# Minibinder variants against an alphaproteobacterial globin domain

The target is a globin domain-containing protein from Alphaproteobacteria.

Target sequence: MTPEQVDLVRTSFDAMWPIRRDLADLCYNRFVELAPDARQMFGGDTEKQRKKVLDMITALVASLDERPMFQSLIAISGHKHAILGVQPSHFVAMGEALMWSFERQFGASFTPELRESWHTLYATAQNEMLRATGRHSSF

Starting binder sequence: NRELRLAAALIGYNIGVEVDDELGLTFPKTIRAMKLAFRLAVAHIEKKGTFTQDDYDDLKADIKREMQ

Predicted structure:
Amino acid sequence: MTPEQVDLVRTSFDAMWPIRRDLADLCYNRFVELAPDARQMFGGDTEKQRKKVLDMITALVASLDERPMFQSLIAISGHKHAILGVQPSHFVAMGEALMWSFERQFGASFTPELRESWHTLYATAQNEMLRATGRHSSF
Amino acid sequence: NRELRLAAALIGYNIGVEVDDELGLTFPKTIRAMKLAFRLAVAHIEKKGTFTQDDYDDLKADIKREMQ
Repeated sequence: MTPEQVDLVRTSFDAMWPIRRDLADLCYNRFVELAPDARQMFGGDTEKQRKKVLDMITALVASLDERPMFQSLIAISGHKHAILGVQPSHFVAMGEALMWSFERQFGASFTPELRESWHTLYATAQNEMLRATGRHSSF
Repeated sequence: NRELRLAAALIGYNIGVEVDDELGLTFPKTIRAMKLAFRLAVAHIEKKGTFTQDDYDDLKADIKREMQ
């Protein structure tokens, strides 16, 4: 990520923070629309799953400021997803749900530049989590 | 060292979230709380080799005082 993309993500997330739970609700609900089998896979406690979405997003943004701490949290999440048997298509669906939730909440304020910045952050984290599951080769 | 870092990161993150829930912090303050809790948890585990629920409750109280 460029320094400008980092600034865009940080500034936008500062603005999202007061409504973060509503955003996580939008994101999780969209995710299960895109990947209906995920509801059964994660045990059905919807409130706990919505909190996990919020925790994931928070850790992603926080990794821009304190990488060693939040890199450890990302690695833990990747290992847990491997134990649960989470597939690459679920990571894709979550990324789509995240971008959709931002677009729905912010409309024109979610500019192409801001979208690309968030997509780049999520793609980095997805690759790290998929490597932890053994689903991507580093060739 | 990696296992210590993983445990401390989870402790720091969870304390920061709980302090934010109780005090209503801004995002920058929540991150400062998480980072401070992480660094203190690392130091504690390096010195004592363990981290109990009592240690967690004590650290959270300390972080909460610092963020007020």

All structures and all effects of mutations described here are computed predictions, not measurements.

Trial 1. Y13F+F27V is a probable impairment to predicted binding. In the starting binder, Y13 on helix 1 hydrogen-bonds to target D55 and rests against L73, while F27 on helix 2 sits against target F13, W17 and V61. The variant loses a hydroxyl and an aromatic ring. It cannot be placed reliably on the target, so contacts cannot show which loss matters.

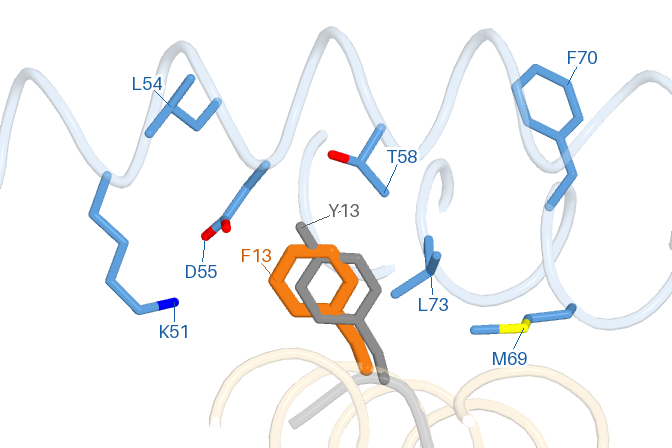
Y13F near target D55 and L73, with the old side chain in gray, the new one in orange and target residues in blue. These views use one predicted model apiece and draw its polar contacts as dashes; the description keeps to bonds found in a majority of the models.

Trial 2. Consider D21M+T26Y, which is predicted to worsen binding. Binder D21 on helix 1 forms a salt bridge with target R21, and loop residue T26 only grazes target W17. Methionine cannot keep that bridge and tyrosine adds bulk, but the variant has no dependable pose from which to judge either change.

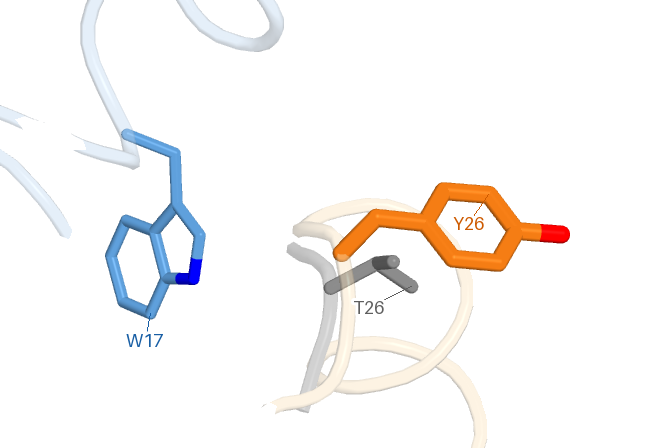
T26Y beside target W17.

Trial 3. The binder bearing F27I+K35H is predicted to underperform the running best. Both mutations alter helix 2 contacts: F27 with target F13, W17 and V61, and K35 with target E66. The shorter replacements may fill these sites less well, although the modelled complex is too uncertain to confirm it.

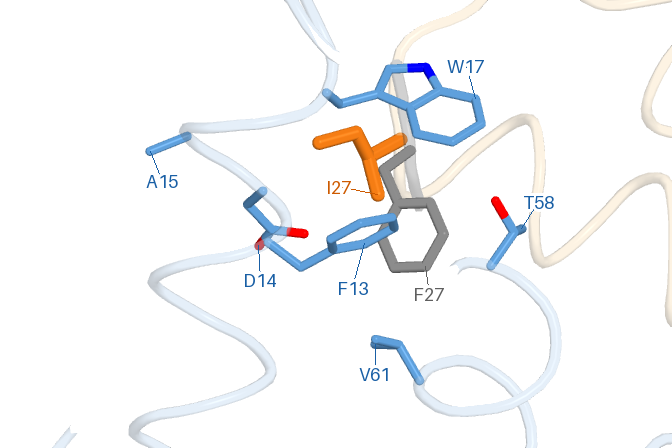
F27I laid onto the earlier design's pose, near target F13, W17 and V61.

Trial 4. Introducing A9Q+F38I leaves predicted affinity about unchanged. Binder A9 on helix 1 lies against target M69 and L73, whereas glutamine hydrogen-bonds to target S72. On helix 2, I38 keeps the contact with target M69. The pose shifts, pairing binder D21 with target K51 and costing binder Y13 a hydrogen bond to target D55, so gains and losses may cancel. The starting design stays the running best.

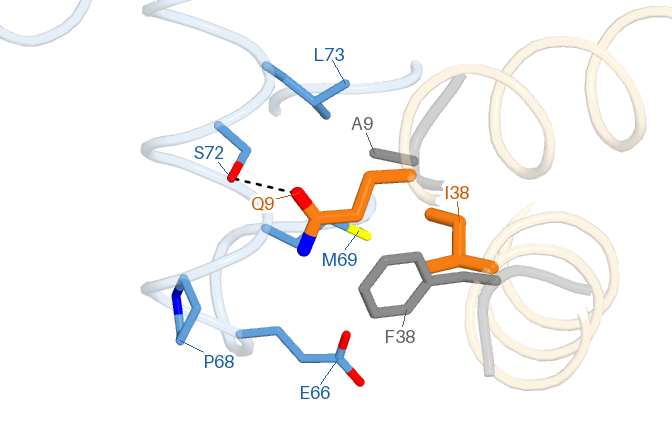
A9Q+F38I near target M69, S72 and L73.

Trial 5. The Y13K+F27I form is expected to grip the target less tightly. It removes the binder's rings from beside target D55 and L73 and from the patch around target W17. Lysine could in principle pair with that aspartate, but no trustworthy pose emerges, and the two effects cannot be separated.

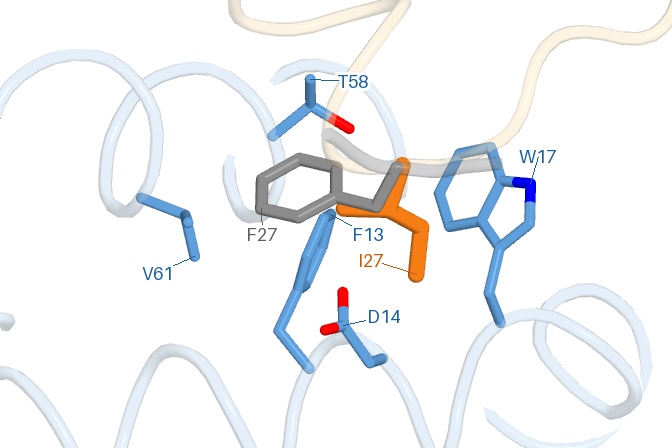
F27I among target F13, D14, W17 and V61.

Trial 6. F27R+D57E weakens predicted binding. Binder D57 on helix 3 has no lasting contact with the target, and glutamate preserves its charge. Suspicion therefore falls on F27R, which brings a charge to the nonpolar patch of target F13, W17 and V61. Without a reliable pose, this remains an inference.

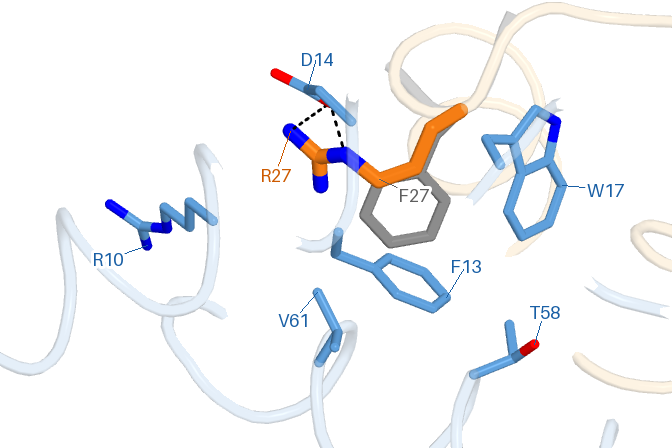
F27R near target R10, F13, D14 and W17.

Trial 7. A9E is a probable large improvement in predicted binding. Position 9 trades contacts with target M69 and L73 for packing and a hydrogen bond at target S72. The binder shifts: its Y13 gains target M56 but loses a hydrogen bond to D55, its V17 reaches target D55, and its L6 leaves target S72 and I76. The benefit may come from the new bond, the new seating or both. A9E is carried forward.

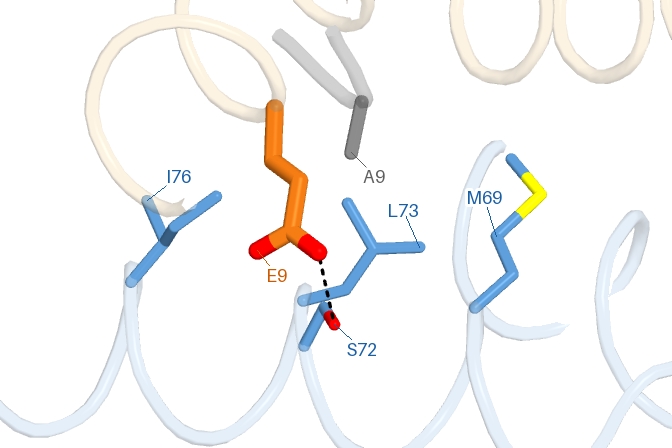
A9E near target M69, S72, L73 and I76.

Trial 8. Consider R5N+E9A, which is predicted to improve binding. Binder R5 on helix 1 has no steady partner, whereas N5 hydrogen-bonds through its backbone to target S72. The restored A9 returns to target M69 and L73, and binder L6 regains target S72 and I76. This variant becomes the running best. It differs from the start only by R5N, so that mutation accounts for its advantage over the start.

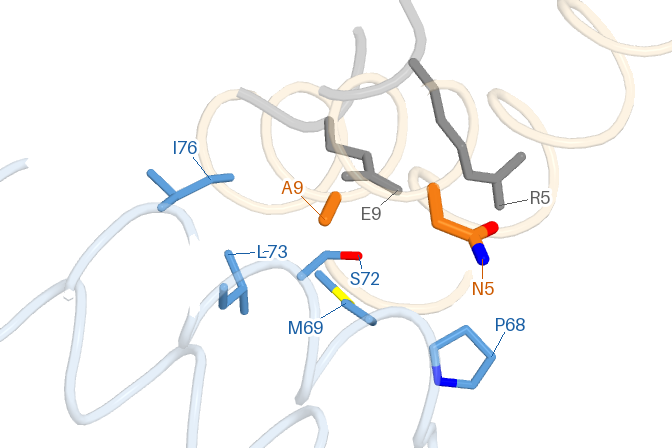
R5N+E9A near target M69, S72 and L73.

Trial 9. The binder bearing A9G+F27V falls far below the running best in predicted binding. Glycine removes the methyl group that meets target M69 and L73 and may loosen helix 1. Valine is probably too small to span target R10, F13, D14, W17 and V61 as binder F27 does. No convincing pose is found, and either mutation could be responsible.

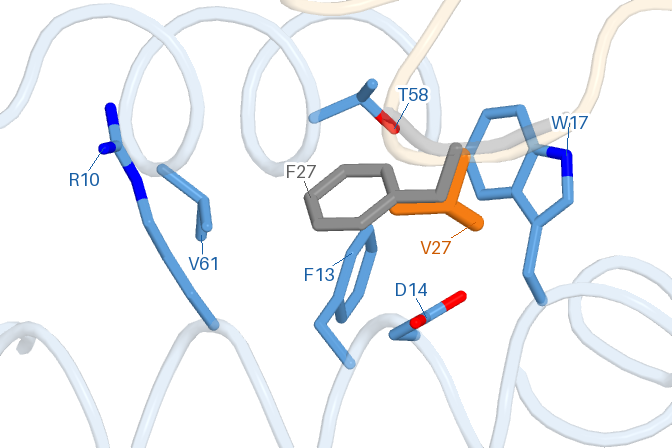
F27V laid onto the earlier design's pose, near target F13, D14, W17 and V61.

Trial 10. Introducing D21M+F38Y leaves computed affinity about the same. Binder D21, now paired with target K51, gives way to a methionine that only brushes it. Y38 keeps target E66 and M69 but loses P68, while binder M34 gains target T58 and A62. The salt bridge appears dispensable in this combination. Neither mutation is kept.

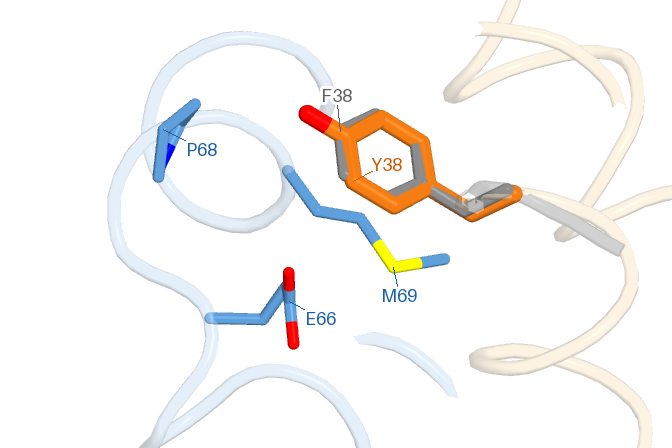
F38Y beside target E66, P68 and M69.

Trial 11. The F27I form is predicted to hold the target less tightly. Isoleucine retains target F13, D14 and W17 but loses R10 and V61. Nearby, binder L25 and T30 lose their contacts with target W17, and binder D20 loses its salt bridge to target R20. This single mutation suggests that a short, branched side chain at position 27 unsettles the surrounding interface too.

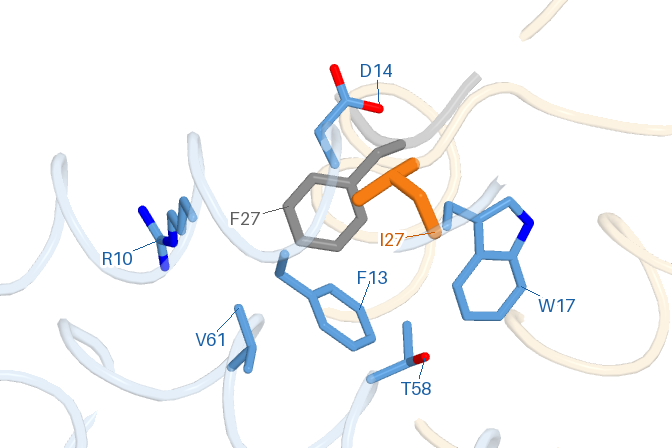
F27I near target R10, F13, W17 and V61.

Trial 12. Y13F+I31A improves predicted binding. In the running best, binder Y13 touches target D55, M56, A59 and L73 without hydrogen-bonding to them, and phenylalanine keeps all but M56. On helix 2, A31 still meets target A62, while binder F27 gains target T58 and A62 and loses R10. Binder P28 also reaches target D14. Shedding an unpaired hydroxyl may help, as may letting helix 2 settle closer, but neither effect is isolated. Both mutations are carried forward.

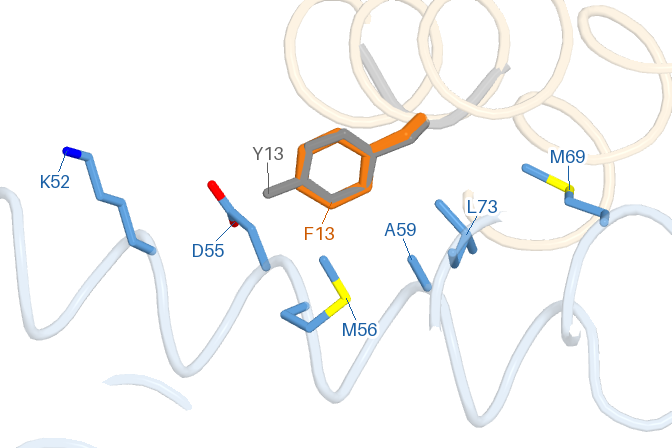
Y13F near target D55, M56, A59 and L73.

Trial 13. F27R is a probable wash for predicted binding. Arginine keeps target F13, D14 and W17, gives up T58, V61 and A62, and forms a salt bridge with D14, though close to the positive target R10. Its long chain and flat end may stand in for the ring. The contrast with trial 6 suggests that this tolerance depends on the rest of the binder. F27 stays.

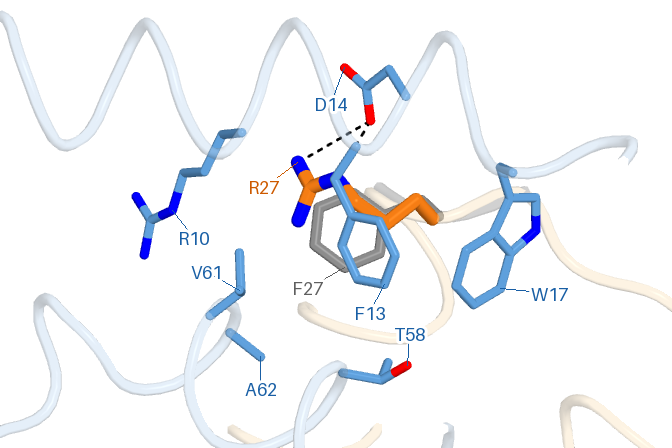
F27R among target R10, F13, D14 and W17.

Trial 14. Consider L25K+F38M, which is expected to worsen binding. The backbone of binder loop residue L25 hydrogen-bonds to target W17, which K25 hardly reaches. M38 keeps target M69 but exchanges E66 and P68 for L73. Binder N5 and A9 also lose their contacts, suggesting that one or both mutations disturb how helix 1 sits.

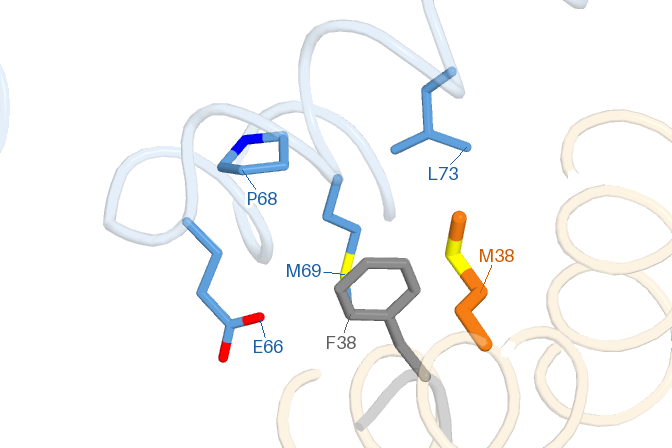
F38M near target E66, P68, M69 and L73.

Trial 15. The binder bearing G12N+D20E is predicted to underperform the running best by a wide margin. E20 keeps target W17 and R20 and adds a salt bridge to R21, so its contacts do not explain the drop. On helix 1, N12 presses on target M69, which glycine only skims. Binder A9 loses that methionine and binder K35 loses target A62, so crowding at position 12 is a plausible cause.

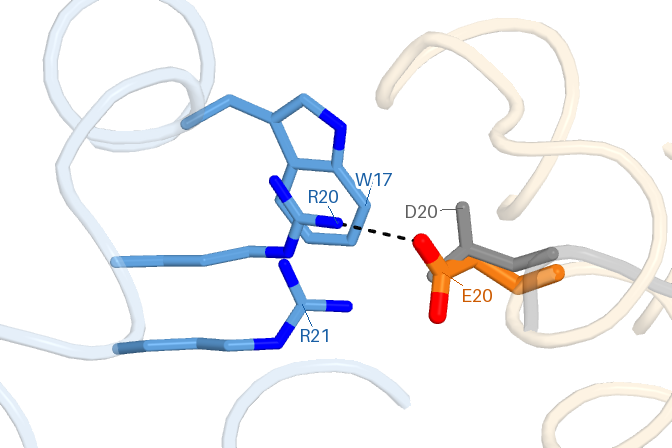
D20E beside target W17, R20 and R21.

Trial 16. Introducing N5F leaves modelled affinity essentially unchanged. The binder's backbone hydrogen bond to target S72 is replaced by ring packing against target P68. Since two such different residues perform alike, the benefit of R5N may owe more to removing arginine than to adding asparagine. N5 is retained.

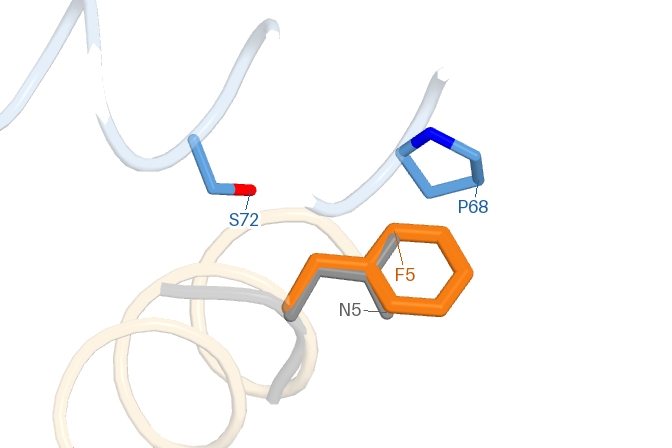
N5F beside target P68 and S72.

Trial 17. The A9V+M34E form is predicted to grip the target far less tightly. Position 9 moves from target M69 and L73 to S72 and I76, where binder N5 and L6 lose their contacts. On helix 2, E34 still meets target A59 but puts a charge against a nonpolar side chain. Either the branched valine or a poorly solvated glutamate could be costly.

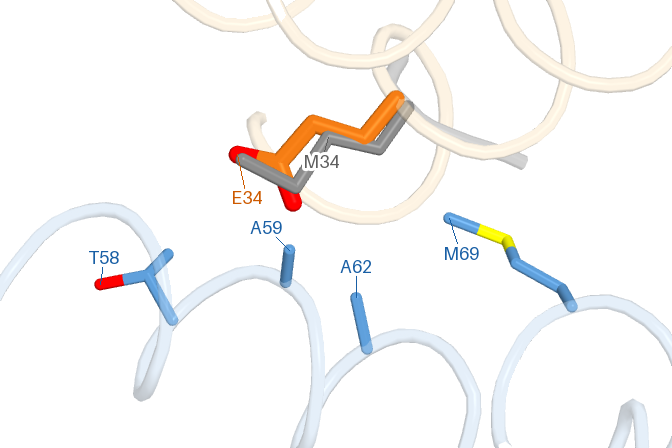
M34E near target T58, A59, A62 and M69.

Trial 18. D20S has no appreciable effect on predicted binding. Binder D20 lies against target W17 and forms a salt bridge with R20, whereas serine keeps only a faint contact with the tryptophan. The bridge seems to add little, as is common where water competes for charged groups. The running best is unchanged.

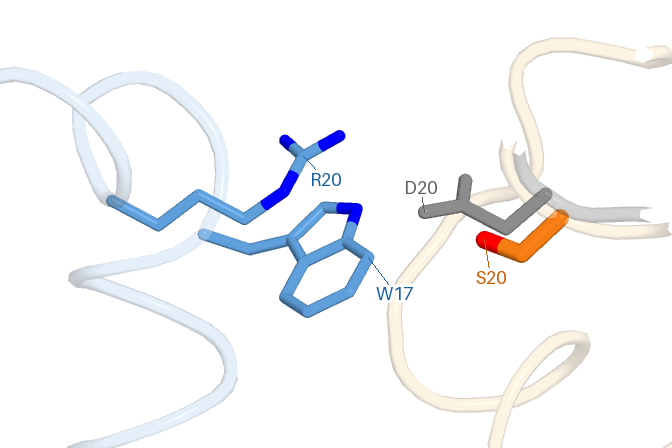
D20S beside target W17 and R20.

Trial 19. G12V+D21W is a probable large impairment to predicted binding. W21 trades the salt bridge with target K51 for packing against target R21, and V12 presses on target M69. As in trial 15, binder A9 slips from target M69 to S72 and binder K35 loses target A62. The repeated pattern points to bulk at position 12, although no trial changes that position alone.

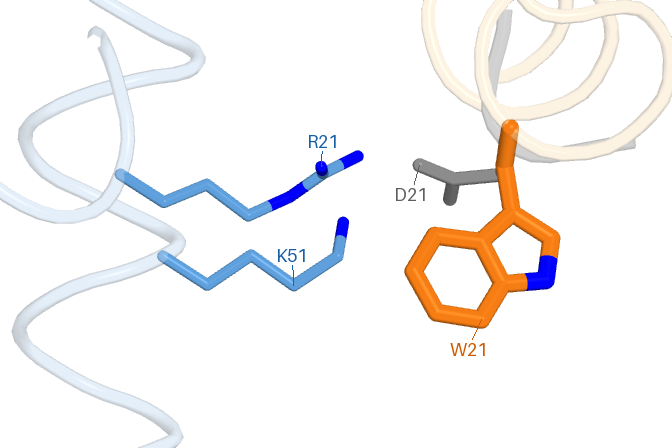
D21W near target R21 and K51.

The overall best is the design from trial 12, which carries R5N+Y13F+I31A. It is predicted to bind far better than the start, and its interface is modelled with confidence.

Final binder sequence: NRELNLAAALIGFNIGVEVDDELGLTFPKTARAMKLAFRLAVAHIEKKGTFTQDDYDDLKADIKREMQ

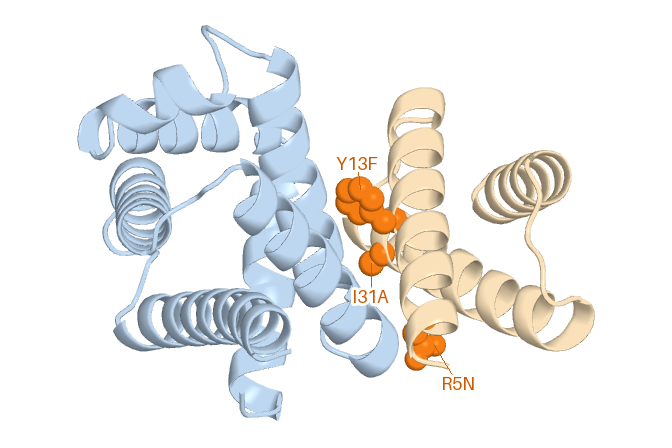
The whole final complex, with the target in pale blue, the binder in pale orange and the side chains that differ from the start as orange spheres.

Against this target, the predictions favor a largely nonpolar face on helices 1 and 2, built around three rings. Binder F27 covers target F13, D14, W17, T58, V61 and A62. Binder F13 lies on target D55, A59 and L73, and binder F38 on target E66, P68 and M69. Position 27 appears to need reach: arginine matches phenylalanine in the final design, but isoleucine is worse, as are both pairs containing valine. Position 38 seems more tolerant, accepting isoleucine or tyrosine in paired mutations, though the pair with methionine fares worse.

Between the rings, the predictions favor small binder residues: G12, A31 and A9, with glutamate at position 9 also helpful in the starting design. Asparagine or phenylalanine is preferred to arginine at position 5. The best model also keeps binder L6 on target S72 and I76, the backbone of binder L25 bonded to target W17, and binder K35 and R39 paired with target D65 and E66. The salt bridges from binder D20 and D21 look optional. The changes to avoid are short, branched side chains at position 27 and, on the evidence of paired mutations only, added bulk at 12, glycine or valine at 9, lysine at 25 and glutamate at 34.